Binder mutations at the surface of a YdhG-like domain

A tyrosine in a loop of the target, a YdhG-like domain-containing protein from Novosphingobium sp., offered both an aromatic ring and backbone groups to an 85-residue minibinder. The site extended from there across several strands and neighbouring loops. All structures and binding effects described here were computed predictions, not measurements.

Target sequence: MEDAEARLEAALVKYLPGVAAIGRSAIKRLRGRFPACDALVYDNYQALAVSISPDGKTGSAFISVALYPRWITLFFLHGAGLSDPDGILAGSGAAVRSLRLARAEDLDHPAIRALVDAAEAAAILPDPAREGRLVMKSMSARQRPRRPE

Starting binder sequence: KEEFEEIQEEVEERFEGTSDSLEWLDSAFDLFDEEDFEEAPTEEDVEEVIDSVDIEDFLFFLFLNVKDEDLAAKYIKLFLKKADQ

Backbone model:
Amino acid sequence: MEDAEARLEAALVKYLPGVAAIGRSAIKRLRGRFPACDALVYDNYQALAVSISPDGKTGSAFISVALYPRWITLFFLHGAGLSDPDGILAGSGAAVRSLRLARAEDLDHPAIRALVDAAEAAAILPDPAREGRLVMKSMSARQRPRRPE
Amino acid sequence: KEEFEEIQEEVEERFEGTSDSLEWLDSAFDLFDEEDFEEAPTEEDVEEVIDSVDIEDFLFFLFLNVKDEDLAAKYIKLFLKKADQ
């Protein structure tokens, strides 16, 4: 038996220590911000991703964080509808916007916090009494190296 | 792009609740830089994933792993083909 926390940690340690530390902290901050939501883990071919889902379904997620070998991206999955007066979001498609995190504390930066607040306000959130779970959704058998070569 | 739109319509006709995941994937083609992806997953890699996930998780896999619109359409067709079996 392996609990989801241990499996997430095993996936994180595949990364360079600096990237893993930022990713671990960012995931913890997002889960702490949305404790009633599930955190869905995808240890995929290109990246380790964690999505915040109000009901455990992938399609209900509204924020995701993905670790790549050299950086971490925060996705606003319905980001096209967010006001971005400081122009810090990337993307031009119909739905998703993103930004790169330099540090986990960036989630507390006023402009980024405002975007997270707006995403929260737009989301259909569960009952605050719900206990969010960490769920291992998928793991690719073959993965690109998590550390630069 | 016309081919990807046709496959989106087919997925939406066959599966409920996929509209958001498809829009995420459509956004991905303009969102990711070349440096985000070094090598796309092969058909063999994708077939292994298809056997273990439902359509929503598969579309999210494509969102995270495939930047090329034509390749994404190809892999969705592969999913649909296996779903018919």

Each variant was made from the current lead, initially the starting binder, and compared with it. Residues below belong to the binder unless marked as the target's.

The first variant, with leucine in place of Phe60, threonine in place of Phe61 and glutamate in place of Phe63, was expected to bind far more weakly. It could not be placed reliably on the target. The original rings, all on the fourth helix, had covered target Tyr42 and Thr58, target Asn44 and Tyr45, and target Phe75, Leu77 and Val96, respectively. Shrinking the first two and putting a charge against that last, hydrophobic patch probably both contributed.

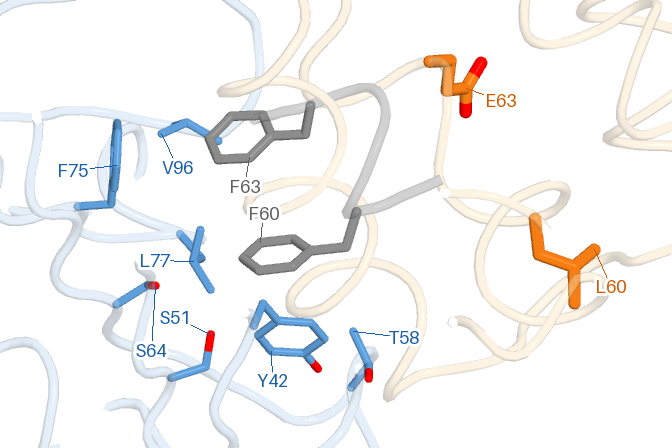
Leucine in place of Phe60 and glutamate in place of Phe63, overlaid on the earlier pose near target Tyr42, Thr58, Phe75, Leu77 and Val96, with old side chains gray, new ones orange and target residues blue. Here and below, any dashes link polar atoms that lie close in one sampled model; the text goes by what most predictions agree on, which may be fewer bonds.

The predicted effect of leucine in place of Ser21 and proline in place of Glu38 was improved binding. On the second helix, Leu21 rested against target Gly59, which serine had only grazed. In the following loop, Pro38 gave up a salt bridge to target Arg144 but still lay against it. Added nonpolar contact or a stiffer loop may have helped, and this variant became the current lead.

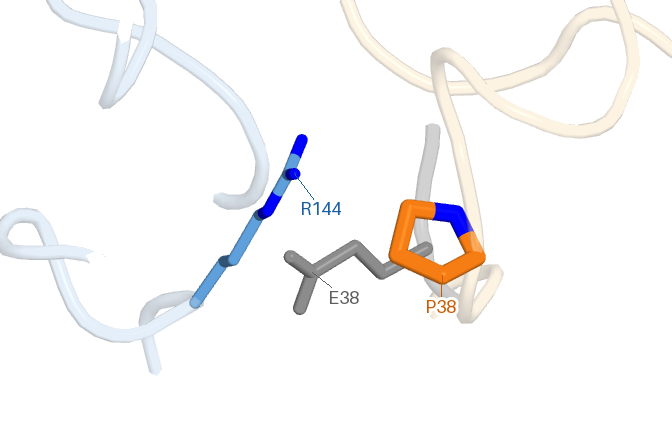
Proline in place of Glu38, beside target Arg144.

With glutamine in place of Trp24 and aspartate in place of Asn65, predicted affinity stayed about level. Tryptophan had spanned target Gly59, Ala61, Leu77, His78 and Val96 and hydrogen-bonded to the target's Leu77 backbone; glutamine touched only target Leu77 and Val96. Asp65, similar in shape to asparagine, preserved the hydrogen bonds to the backbone of target Tyr45 and Gln46. A new salt bridge from Glu56 to target Lys57 may have offset the smaller footprint, but the lead was unchanged.

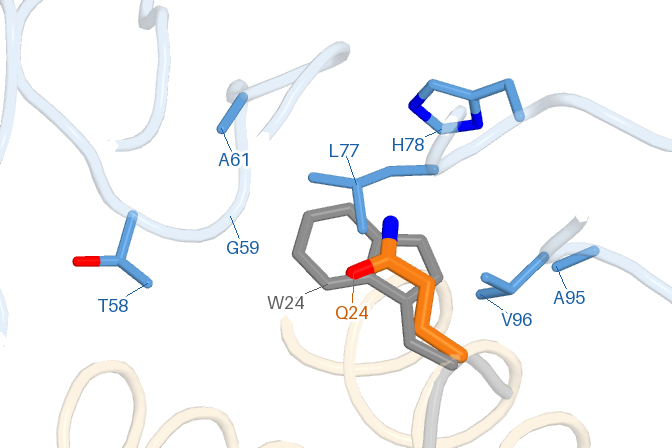
Glutamine in place of Trp24, near target Gly59, Leu77, His78 and Val96.

Leucine in place of Phe37 and glutamate in place of Pro38 were tried next, and modelled binding held steady. Leucine met target Gln46 and Tyr68 as the ring had, while glutamate scarcely reached target Arg144. Neither mutation was kept. Since proline could be removed without evident cost, the earlier gain may have owed more to Leu21.

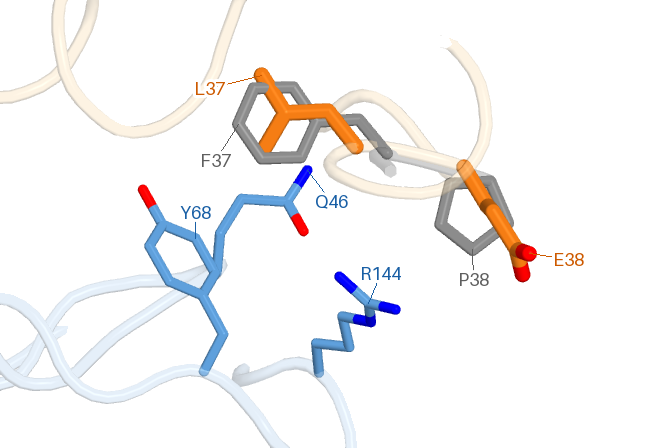
Leucine in place of Phe37 and glutamate in place of Pro38, with target Gln46, Tyr68 and Arg144.

In a variant combining serine in place of Leu21, tyrosine in place of Trp24 and methionine in place of Phe60, predicted affinity was lowered. Tyr24 made hydrogen bonds to target His78 and the backbone of target Gly59 and Ala61, and Met60 still met target Tyr42 and Thr58. Ser21, however, drew away from target Gly59. That loss, or trading a rigid ring for flexible methionine, may have outweighed the new polar contacts.

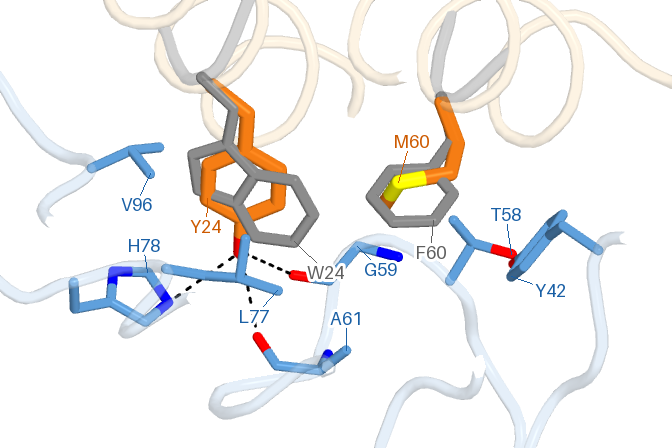
Tyrosine in place of Trp24 and methionine in place of Phe60, with target Tyr42, Thr58, Gly59, Leu77 and His78.

A binder carrying phenylalanine in place of Glu23, phenylalanine in place of Trp24 and tyrosine in place of Phe60 was expected to bind about as tightly as the current lead. Tyr60 added hydrogen bonds to target Ser51 and Ser64. Against this, Phe23 largely left target Ala94 and Ala95, and Phe24, lacking a donor, lost the bond to the backbone of target Leu77. Gains and losses may have cancelled, and none of these mutations was retained.

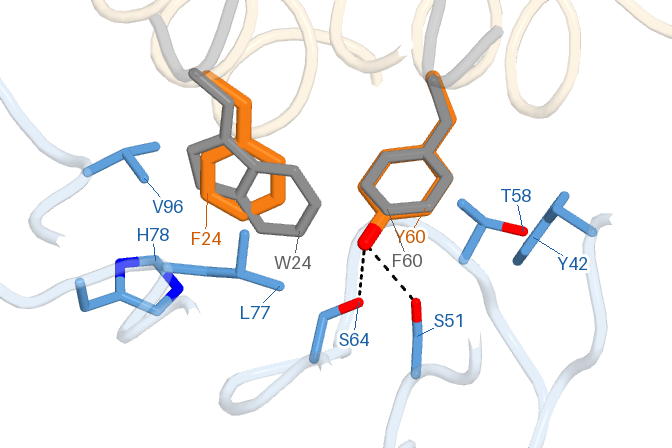
Phenylalanine in place of Trp24 and tyrosine in place of Phe60, with target Ser51, Ser64, Leu77 and Val96.

The computed effect of isoleucine in place of Ala40, leucine in place of Phe61 and leucine in place of Asn65 was a large reduction in binding. None of the new residues stayed in contact with the target. Phe61 had lain against target Asn44 and Tyr45, and Asn65 had bonded to the backbone of target Tyr45 and Gln46. A leucine side chain cannot form such bonds, as aspartate could, which suggested that position 65 needed polarity, although it was not changed alone.

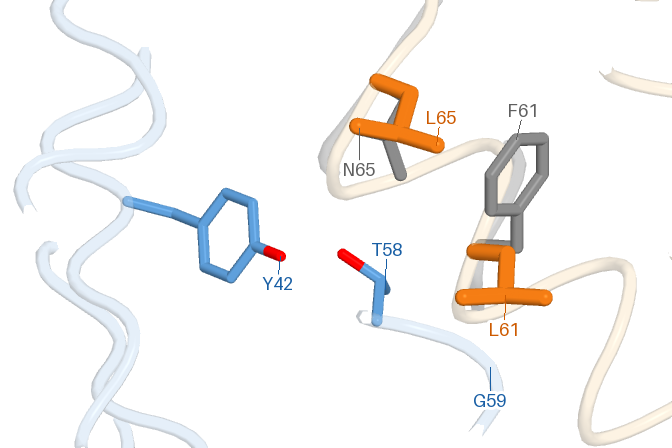
Leucine in place of both Asn65 and Phe61, with the old binder overlaid on the new pose near target Tyr42, Thr58 and Gly59.

After introducing glutamine in place of Glu5, glutamine in place of Trp24 and glutamate in place of Pro38, predicted affinity remained on a par with the current lead, which was kept. Position 5, on the first helix, stayed clear of the target. Gln24 again touched only target Leu77 and Val96, while Glu38 and Glu39 both formed salt bridges with target Arg144.

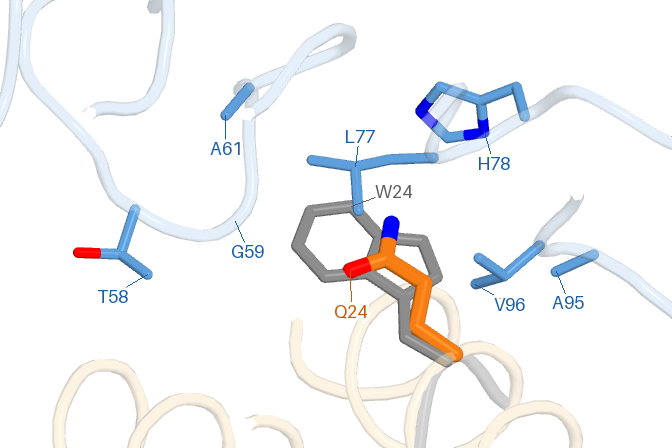
Glutamine in place of Trp24, with target Ala61, Leu77, His78 and Val96.

When leucine in place of Phe32 and lysine in place of Glu48 were tried, modelled binding dropped sharply. No dependable arrangement of the complex emerged. Phe32, in the loop after the second helix, had rested on target Phe75, whereas Glu48, on the third helix, had only brushed target Ala141. Losing the aromatic pairing was a plausible cause, but so was a positive charge near target Arg142 and Arg144.

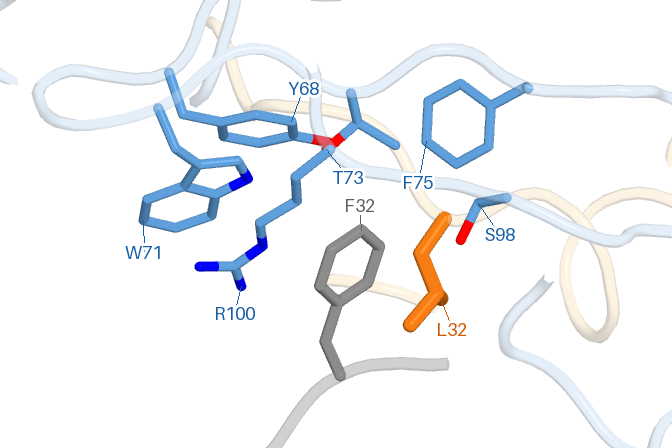
Leucine in place of Phe32, overlaid on the earlier pose near target Tyr68, Trp71 and Phe75.

With aspartate in place of Ser27 and tyrosine in place of Phe61, predicted affinity was raised. Asp27 kept serine's hydrogen bonds to the backbone of target Ala94, Ala95 and Val96 and also reached target Gly93. A carboxylate suits a run of backbone amides, which may explain the gain. Tyr61 retained target Asn44 but no longer lay on target Tyr45. Both mutations passed into the new lead.

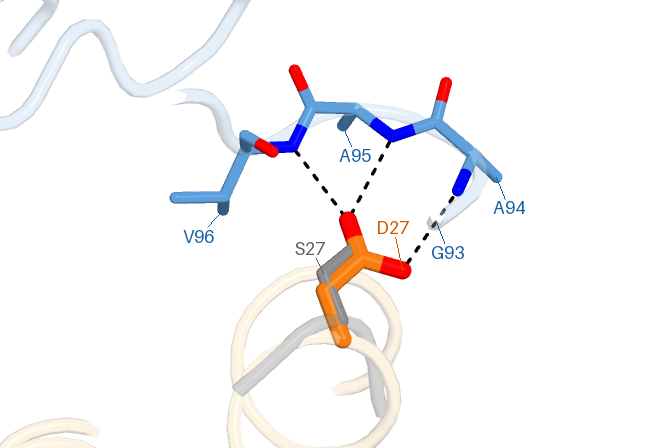
Aspartate in place of Ser27, beside target Gly93, Ala94, Ala95 and Val96.

The variant with arginine in place of Phe60 and phenylalanine in place of Tyr61 was expected to bind more weakly. Arg60 hydrogen-bonded to target Ser51 and Ser64, and Phe61 still met target Asn44, but Phe63 lost target Leu77 and Leu64 lost target Tyr42. Partly burying a charge may have disturbed this packing, although the missing hydroxyl at position 61 could also have mattered.

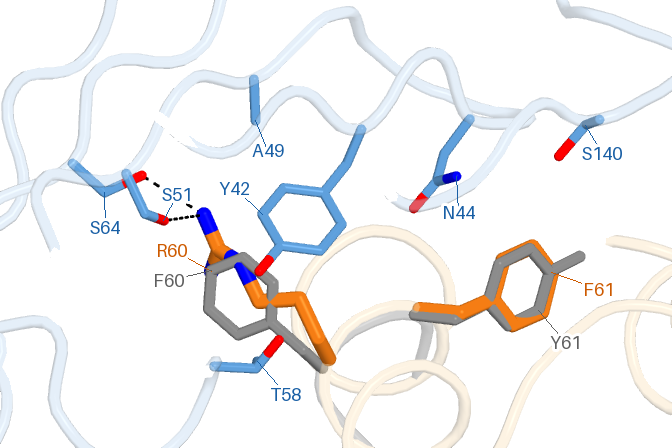
Arginine in place of Phe60 and phenylalanine in place of Tyr61, with target Tyr42, Asn44, Ser51 and Ser64.

The combined effect of serine in place of Asp27, asparagine in place of Leu31 and phenylalanine in place of Tyr61 was a reduction in predicted binding. Ser27 kept its backbone hydrogen bonds but lost target Gly93, while Phe61 regained target Tyr45. Asn31 abandoned target Phe75 and Val96 for target Gly91 and Ser92. Undoing the previous gain and withdrawing a hydrophobic side chain could each have contributed.

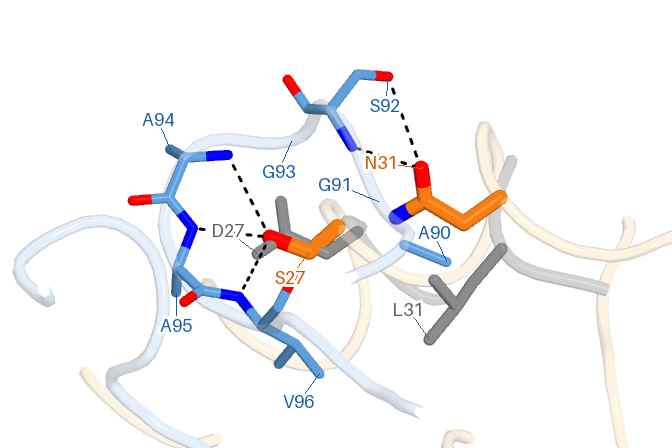
Serine in place of Asp27 and asparagine in place of Leu31, along the target segment from Ala90 to Val96.

With leucine in place of Ala40, isoleucine in place of Leu59 and glycine in place of Lys67, the binder gained predicted affinity. The mutated residues' own contacts did not explain this: Leu40 only skimmed target Tyr45, Gln46 and Arg142, and the others made no lasting contact. The effect may have been indirect, since Leu64 regained a backbone hydrogen bond to target Tyr68 and Asn65 settled against target Asn44. This variant became the current lead.

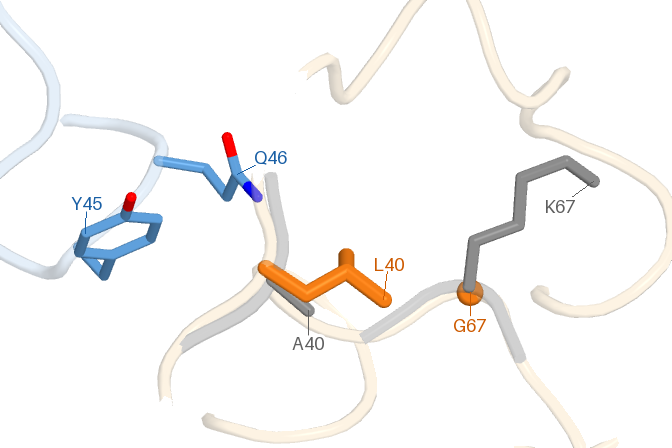
Leucine in place of Ala40 and glycine in place of Lys67, with target Tyr45 and Gln46.

Phenylalanine in place of Leu21 and alanine in place of Pro41 were then tried, and modelled binding fell steeply. The binder's position on the target became uncertain. Leu21 had fitted against target Thr58 and Gly59, and the loop residue Pro41 against target Tyr45. A ring may have crowded the first site, or alanine may have loosened the loop and lost the favorable pairing of proline with tyrosine.

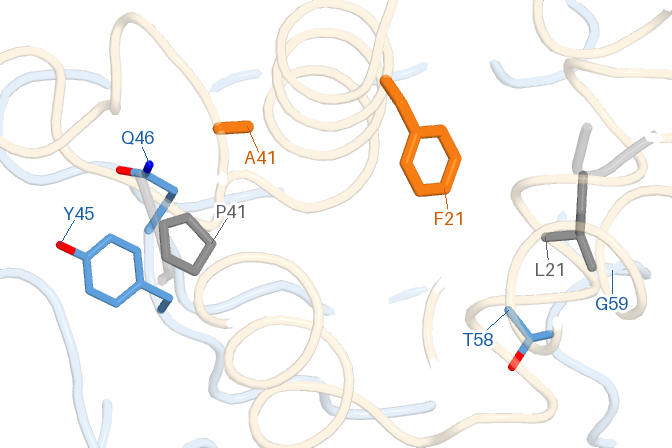
Phenylalanine in place of Leu21 and alanine in place of Pro41, overlaid on the earlier pose near target Tyr45, Gln46, Thr58 and Gly59.

With glutamine in place of Trp24, glutamate in place of Asp30 and serine in place of Glu69, predicted affinity was neither appreciably raised nor lowered. Gln24 lost target Gly59 but kept target Leu77 and Val96, including the backbone hydrogen bond, so the large ring again appeared dispensable. Glu30 hardly reached target Ser92, and position 69 stayed off the interface. The lead was retained.

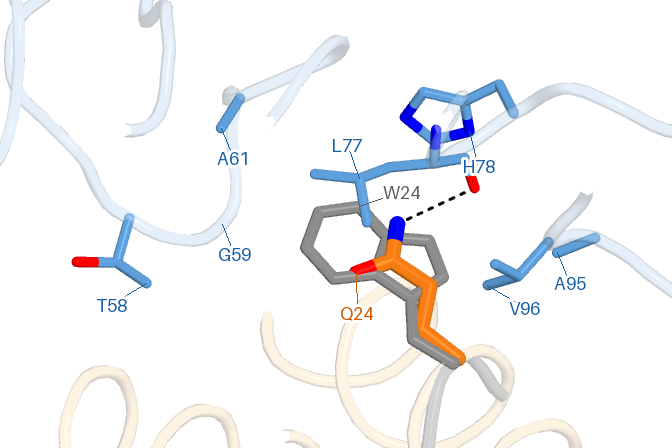
Glutamine in place of Trp24, beside target Gly59, Leu77 and Val96.

A variant with serine in place of Asp27, glutamate in place of Pro38 and alanine in place of Leu40 was expected to bind more weakly. Ser27 lost target Gly93 and the bond to the backbone of target Ala94, Glu38 made little contact with target Arg144, and Ala40 no longer reached target Arg142. Because Glu38 had been tolerated before, position 27 or 40 was the likelier cause.

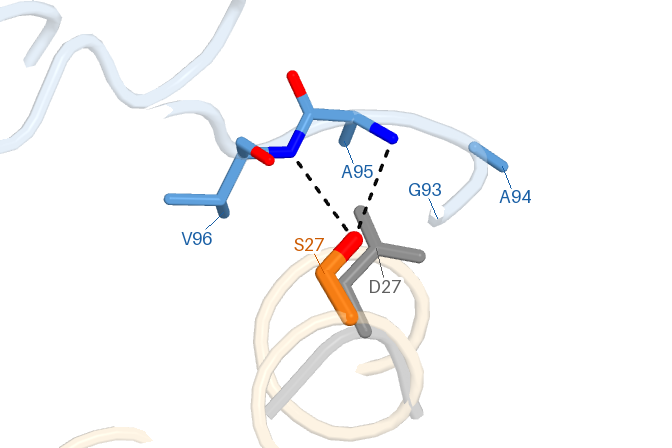
Serine in place of Asp27, with target Gly93, Ala94, Ala95 and Val96.

The best design overall therefore carried Leu21, Asp27, Pro38, Leu40, Ile59, Tyr61 and Gly67. It was predicted to bind far better than the starting binder, through a confidently modelled interface.

Final binder sequence: KEEFEEIQEEVEERFEGTSDLLEWLDDAFDLFDEEDFPELPTEEDVEEVIDSVDIEDFIFYLFLNVGDEDLAAKYIKLFLKKADQ

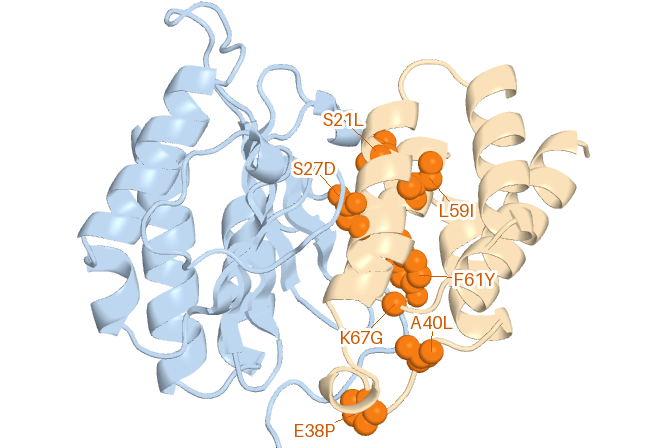
The final complex, with the target pale blue, the binder pale orange and side chains that differ from the start shown as orange spheres.

Although no mutation was tested alone, the predictions favored an aromatic core: Phe32 and Phe63 against target Phe75, and Phe60 or its tyrosine counterpart against target Tyr42. Around it they favored leucine at position 21 by target Gly59, Pro41 on target Tyr45, and Tyr61 by target Asn44. The target's loop backbones called for short hydrogen-bonding side chains, with aspartate preferred at position 27 and asparagine or aspartate at 65. Positions 24, 37 and 38 were more permissive, while Leu40, Ile59 and Gly67 were favored only as a group. The combinations to avoid were those that shrank or charged the aromatic core, put a nonpolar residue at 65, or enlarged position 21 while removing Pro41. Extra hydrogen bonds did not in themselves raise predicted affinity.